# A nanobody against a Rhodocyclales Hpt domain

The target was an Hpt (histidine phosphotransfer) domain-containing protein from Rhodocyclales, possibly a single domain of it.

Target sequence: MPREPAPAPIESAVHFDPAALRHDLFDSTTALFNVLHTVHPWLADIRGQLRGAVDAGDTASIATICHKLRGGLAQLRASAAVDLVRQLEAACKADLNATLASDNSELLELEAELEALSAELAQFLALR

Starting nanobody: EVQLVESGGGLVQAGGSLRLSCVASGITIDDSLLAWYRQPPGNERDWVATIYSDYIHYADSVKGRFTVSRDNAKNTLYLQMNSLEPEDTATYYCWDFFDGIWGQGTLVTVSS

Here is the predicted structure of the unmutated complex.
Amino acid sequence: MPREPAPAPIESAVHFDPAALRHDLFDSTTALFNVLHTVHPWLADIRGQLRGAVDAGDTASIATICHKLRGGLAQLRASAAVDLVRQLEAACKADLNATLASDNSELLELEAELEALSAELAQFLALR
Amino acid sequence: EVQLVESGGGLVQAGGSLRLSCVASGITIDDSLLAWYRQPPGNERDWVATIYSDYIHYADSVKGRFTVSRDNAKNTLYLQMNSLEPEDTATYYCWDFFDGIWGQGTLVTVSS
């Protein structure tokens, strides 16, 4: 069995579960960090896409973005963000022609949670 | 249904080249976070490369010899493997981060 470094910093994340993701990656810490180095810019990209679709009033795009977000967040076990994005996705799919307000409270709550997750990913990646 | 199917494996002599394909269905490959892994016989699955948008990372052991690319029209991820060594012998898998889906793998055997 491969040797693993001491796990304490990896197991202390609040907004996602790095230990669960490492397990999915056959307990490889190297694979975990390489995946998260790619996930961090992905999260930045999709956060910008979400805000852009909201500002454009493009509810169909918001629904599509939420669907992709939900998949990635589920893999991270970012449970708070998953719950928020699932609710927003469902609301958008219920009426694709309705305009989501740019200050909608569920949207702002999701964006705040994604910002906190992104900040925690940056801190986590700095440990290596 | 999301599926990933690898192909292009086979027997090749050291110093040779192979190109592996991973054909996706049920997802659009162009904005996916995808990876190649390999499992040498009797060993654990090791990371080879990851791709998302313009972000591409390689394991040190393959850097300069292996290249990842995509063909969005064919919904296919490629792994071009050059200067193959016996240590590259493994079953190669593609992986989709967003869905947590692995392909069934394709065997590469590099002989001396």

Numbering runs sequentially along each chain, not by an antibody scheme. The site was largely helical, taking in target Leu21, Leu25, the loop residue Phe26, and parts of the stretches Thr30 to Asp45 and Lys68 to Leu76. All structures and binding effects here are computed estimates that experiments would have to confirm. Every swap was in the binder, and each variant was compared with the reference, the best design up to that point.

## 1. D31G

D31G, in CDR1, left predicted binding essentially unchanged. Asp31 had formed a salt bridge and a backbone hydrogen bond with target Lys68, whereas glycine made no lasting contact. The charge pair was apparently dispensable, and the reference stayed.

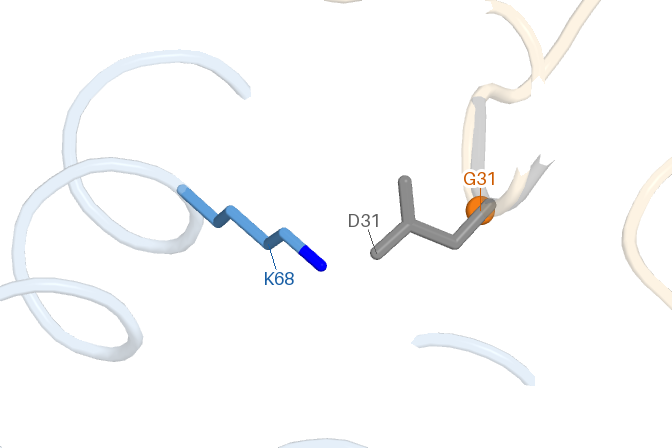
D31G beside target Lys68, with the old side chain gray, the new one orange and target residues blue. In every panel, a dashed line is a polar contact in that particular model; the text counts only contacts that most of the models share.

## 2. F97P

F97P, in CDR3, brought a large predicted loss. Phe97 had nestled among target Leu21, Val35, Val39, Gly72, Gln75 and Leu76. Proline reached only Leu25, and the binder shifted. Its small, backbone-constraining ring probably could not fill this mostly hydrophobic pocket.

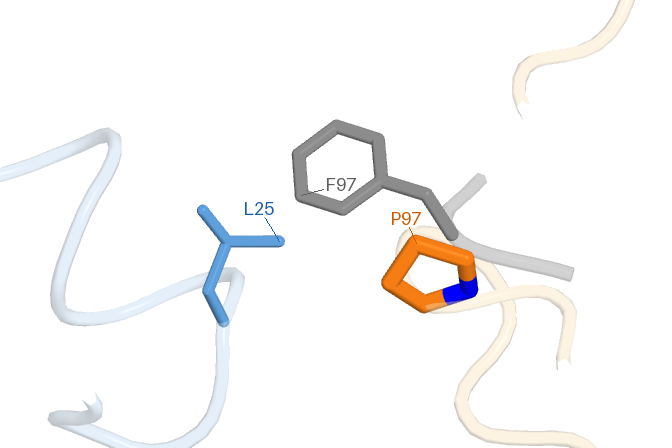
F97P near target Leu25, with the old binder overlaid on the new pose.

## 3. F98R

F98R was disfavored by the calculation. Phe98, in CDR3, had rested against target Trp42, Lys68 and Gly72, but arginine met Gln75 instead, in a shifted pose. A positive charge plausibly suited neither the tryptophan's nonpolar face nor the neighboring lysine.

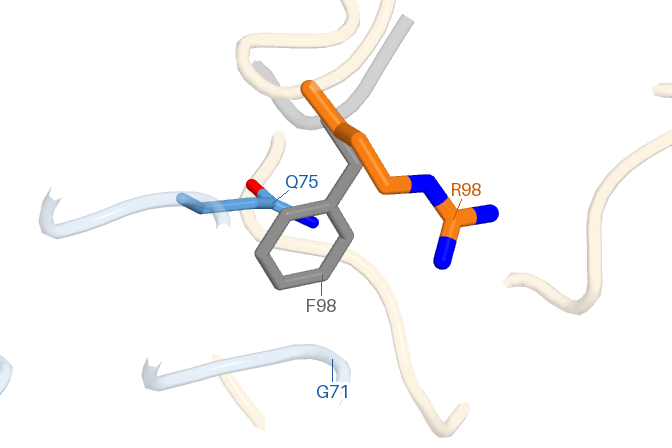
F98R with target Gly71 and Gln75, the old binder overlaid on the new pose.

## 4. S32Y/L33I

With S32Y/L33I in CDR1, the modelled interface improved. Ile33 kept leucine's contacts with target Thr38 and Val39 and added Trp42, while Tyr32, like serine, only grazed Lys68. Closer nonpolar packing may have helped, though this variant could not separate the swaps. It became the reference.

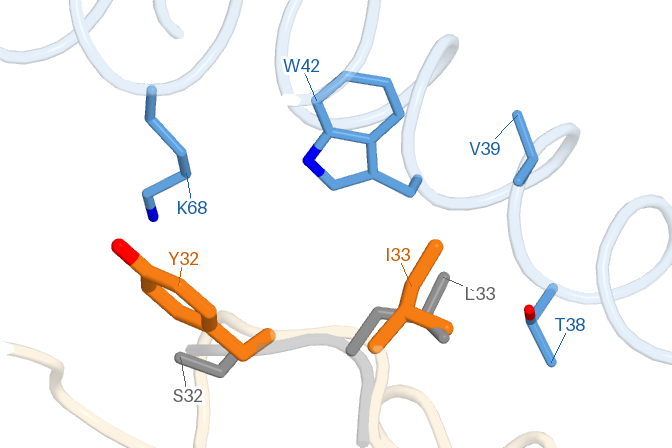
S32Y/L33I with target Thr38, Val39, Trp42 and Lys68.

## 5. Y52N

Y52N, in CDR2, was predicted to weaken binding greatly. Tyr52 had lain across target Thr38, Pro41 and Trp42 and hydrogen-bonded to Asp45. Asparagine merely brushed Thr38, evidently too short to supply either the broad surface or the distant hydrogen bond.

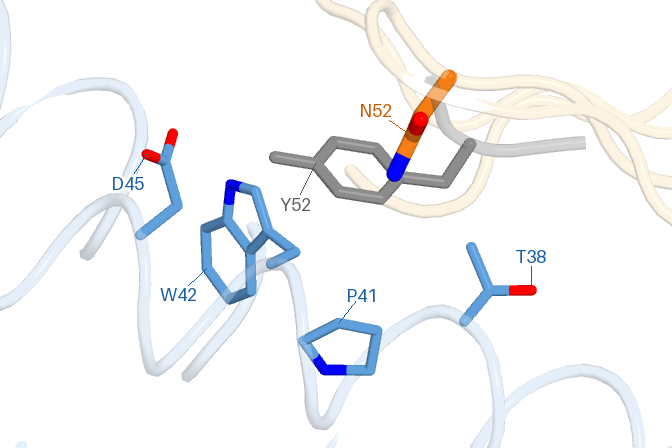
Y52N with target Thr38, Pro41, Trp42 and Asp45.

## 6. Y52H/G100A

The modelled interface deteriorated sharply with Y52H/G100A. His52 retained target Thr38 and Trp42 but lost Pro41 and Asp45. Ala100, in CDR3, only skimmed Gln75, as glycine had. The shorter ring at 52 was the likelier cause, though it was not tested alone.

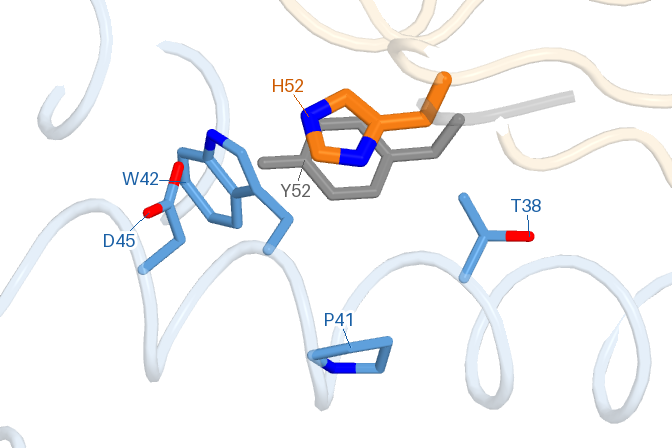
Y52H with target Thr38, Pro41, Trp42 and Asp45.

## 7. Y52D/F97R

Y52D/F97R was strongly disfavored by the calculation. The binder could not be placed reliably, so no new contacts could be read. Putting aspartate near target Asp45 and arginine toward a hydrophobic pocket could each have been costly.

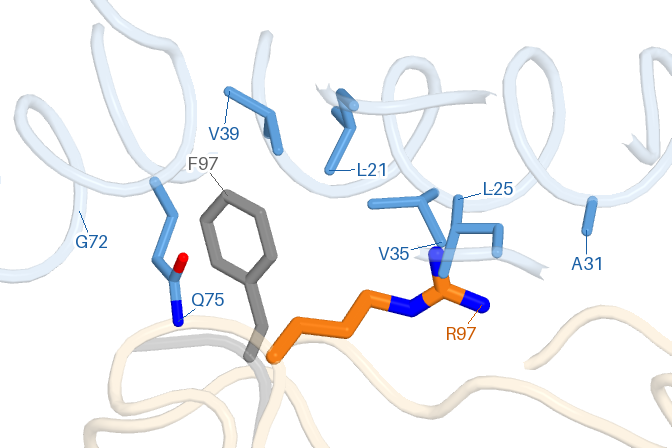
F97R with target Leu21, Val35, Val39 and their neighbors, the variant overlaid on the earlier pose.

## 8. I33N

I33N gave a large predicted loss. Asparagine hydrogen-bonded to target Thr38 but gave up isoleucine's packing against Thr38, Val39 and Trp42. The new bond seemingly could not repay the lost nonpolar contact.

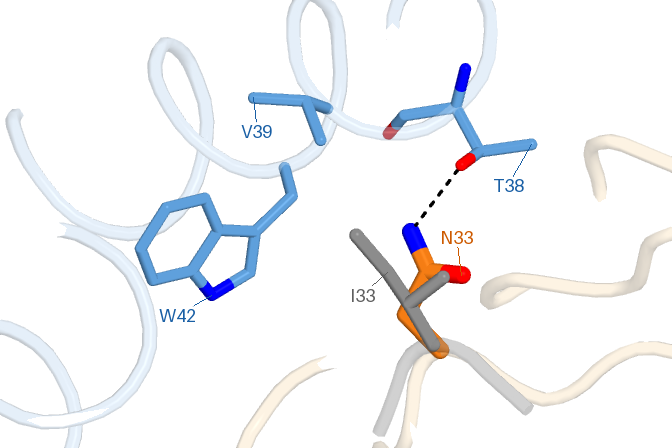
I33N with target Thr38, Val39 and Trp42.

## 9. Y55A

Y55A, in CDR2, made little difference to the calculation. Tyr55 had leaned on target Pro41, and alanine found no stable partner. Binder Tyr52 also lost Pro41, suggesting that this part of the site contributed little. The reference kept Tyr55.

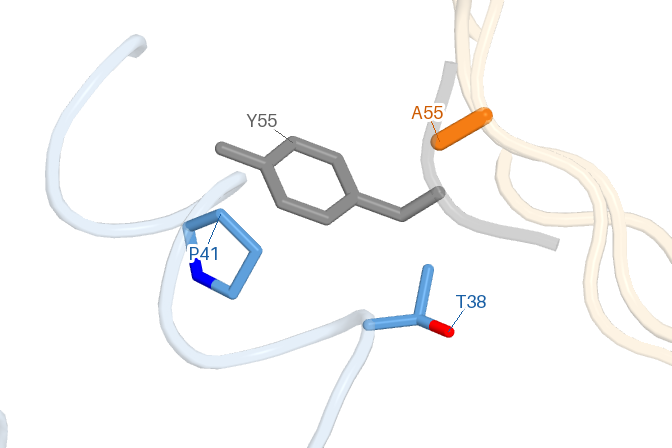
Y55A with target Thr38 and Pro41.

## 10. D31H/F97W

For D31H/F97W, the predicted loss was large. His31 lost the salt bridge to target Lys68, while Trp97 kept most of phenylalanine's partners, exchanging Leu21 for Trp42. Since D31G had been tolerated, the bulkier indole was the likelier problem, but the contacts did not explain so large a drop.

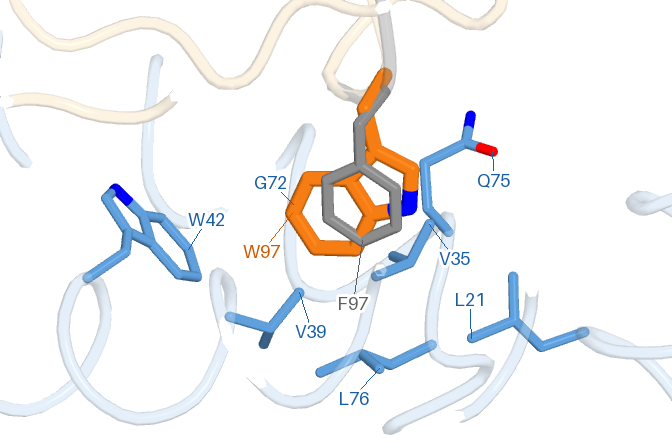
F97W among target Leu21, Val35, Val39, Trp42, Gly72, Gln75 and Leu76.

## 11. W95R/F98L

W95R/F98L, both in CDR3, was predicted to weaken binding severely. Trp95 had covered target Leu25 and Val35, whereas arginine lay against Phe26. Leu98 left Trp42 and Gly72 for Gln75, and CDR1 also moved toward Gln75. Either swap might have displaced the binder from its nonpolar footing.

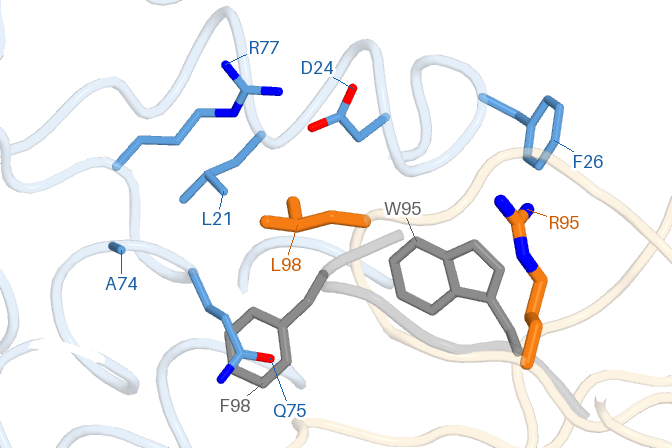
W95R/F98L near target Leu21, Phe26 and Gln75, with the old binder overlaid on the new pose.

## 12. Y52F/F97Y

The calculation disfavored Y52F/F97Y. In a shifted pose, Phe52 touched target Trp42 and Gly72, lacking the hydroxyl that could bond to Asp45. Tyr97 moved to Leu21, Asp24 and Leu25 and hydrogen-bonded to the Gln75 backbone. Removing a useful hydroxyl and adding one at a nonpolar pocket may both have mattered.

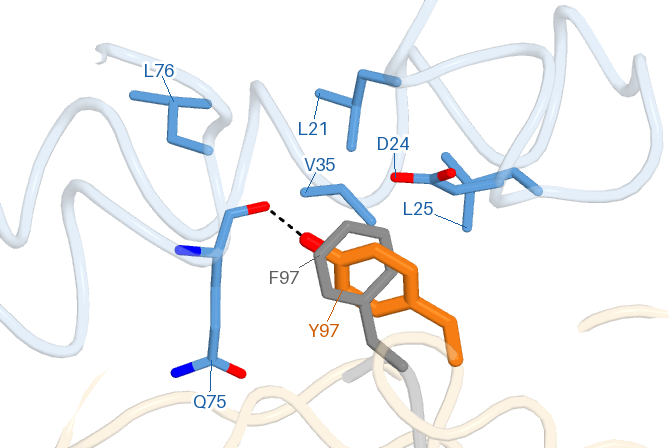
F97Y near target Leu21, Asp24, Leu25 and Gln75, with the old binder overlaid on the new pose.

## 13. Y52L/H57Q

With Y52L/H57Q in CDR2, the modelled interface deteriorated. Leu52 kept only target Trp42, and Gln57 touched His37 and Thr38 where histidine had touched Asn34 and His37. The binder shifted, pulling Ile33 off Thr38 and Val39. This was consistent with a need for Tyr52, although Gln57 may have contributed.

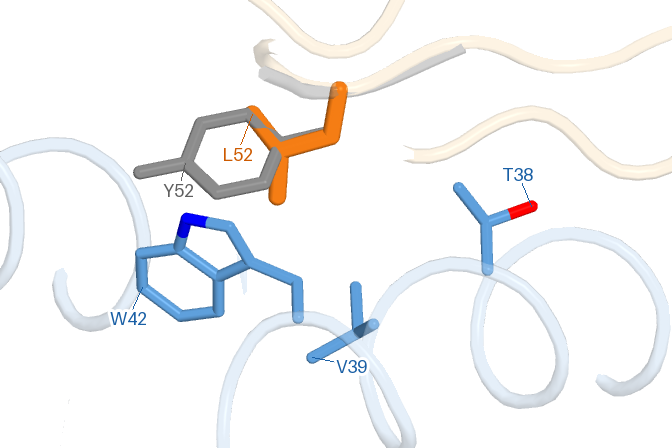
Y52L with target Thr38, Val39 and Trp42, the old binder overlaid on the new pose.

## 14. D31P/F97G

D31P/F97G produced a steep predicted loss, and no trustworthy binding arrangement emerged. Glycine had no side chain to offer the pocket around target Val35 and Val39, and proline may also have strained CDR1.

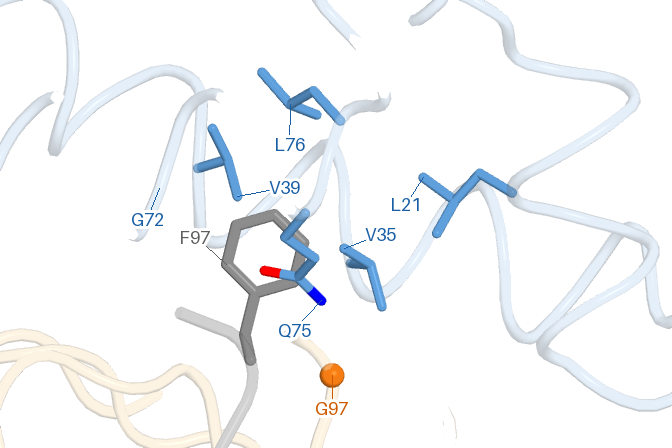
F97G with target Leu21, Val35, Val39, Gly72, Gln75 and Leu76.

## 15. G100N

G100N was predicted to strengthen binding. Glycine had scarcely reached target Gln75, but asparagine settled against it, although binder Phe97 lost Leu21. A modest polar side chain probably suited this polar neighbor, even without a modelled hydrogen bond. The variant became the reference.

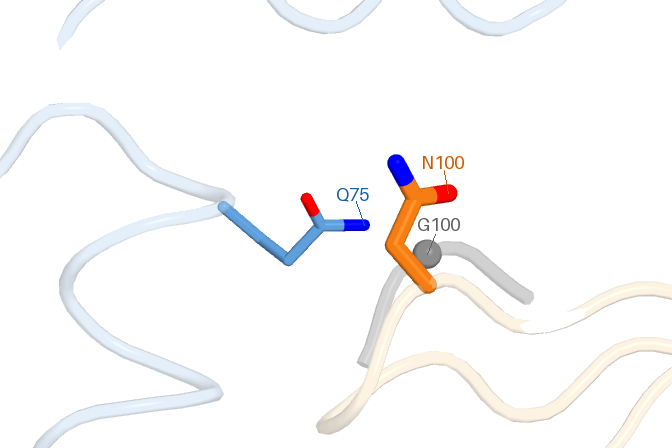
G100N beside target Gln75.

## 16. I33L

I33L, restoring the starting residue, was heavily disfavored by the calculation. Leucine still touched target Thr38 and Val39 but lost Trp42. Because the two side chains are isomers, shape appeared to matter as well as hydrophobicity. The result also supported a role for Ile33 in the predicted gain of variant 4.

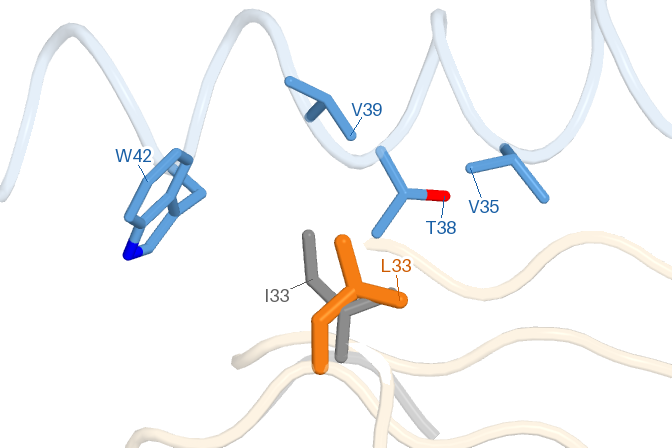
I33L with target Val35, Thr38, Val39 and Trp42.

## 17. H57Y/F98I

H57Y/F98I yielded a predicted gain. Tyr57 kept target Asn34 and His37 and added Thr38, while Ile98 kept Trp42, Lys68 and Gly72 and added Gly71. Binder Phe97, however, lost Gly72 and Leu76. A longer ring at 57 and a compact branch against the glycines may each have fitted better, but neither swap was tested alone. Both entered the reference.

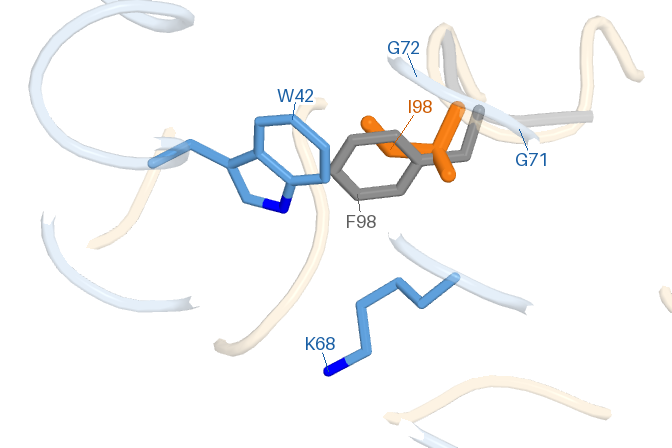
F98I with target Trp42, Lys68, Gly71 and Gly72.

## What this target wants from a binder

The best design carried S32Y/L33I/H57Y/F98I/G100N, a large predicted gain over the start, and its interface was modelled with confidence.

Final nanobody: EVQLVESGGGLVQAGGSLRLSCVASGITIDDYILAWYRQPPGNERDWVATIYSDYIYYADSVKGRFTVSRDNAKNTLYLQMNSLEPEDTATYYCWDFIDNIWGQGTLVTVSS

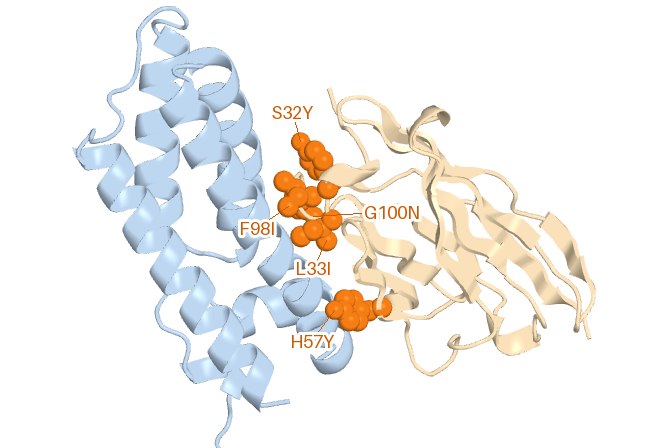
The final complex, with the target pale blue, the binder pale orange and the changed side chains as orange spheres.

The predictions favored a well-fitted nonpolar core, carried by three binder positions. Position 33 suited isoleucine, against target Thr38, Val39 and Trp42. Position 52 suited tyrosine, with its ring against Trp42 and its hydroxyl within reach of Asp45. Position 97 suited phenylalanine, beside Val35 and Val39. Every variant replacing Tyr52 or Phe97 was disfavored, though most carried a second swap.

Around that core, the calculation favored asparagine at 100 beside target Gln75 and, as a pair, tyrosine at 57 and isoleucine at 98. Binder Trp95 covered target Leu25, and framework Tyr37, Arg45 and Trp102 met target Phe26, but none was tested individually. Asp31 and Tyr55 could each be trimmed with little predicted effect.

The predictions argued against charged or small polar side chains in the core, against arginine at 98, and against assuming that similar residues, even leucine and isoleucine, are interchangeable.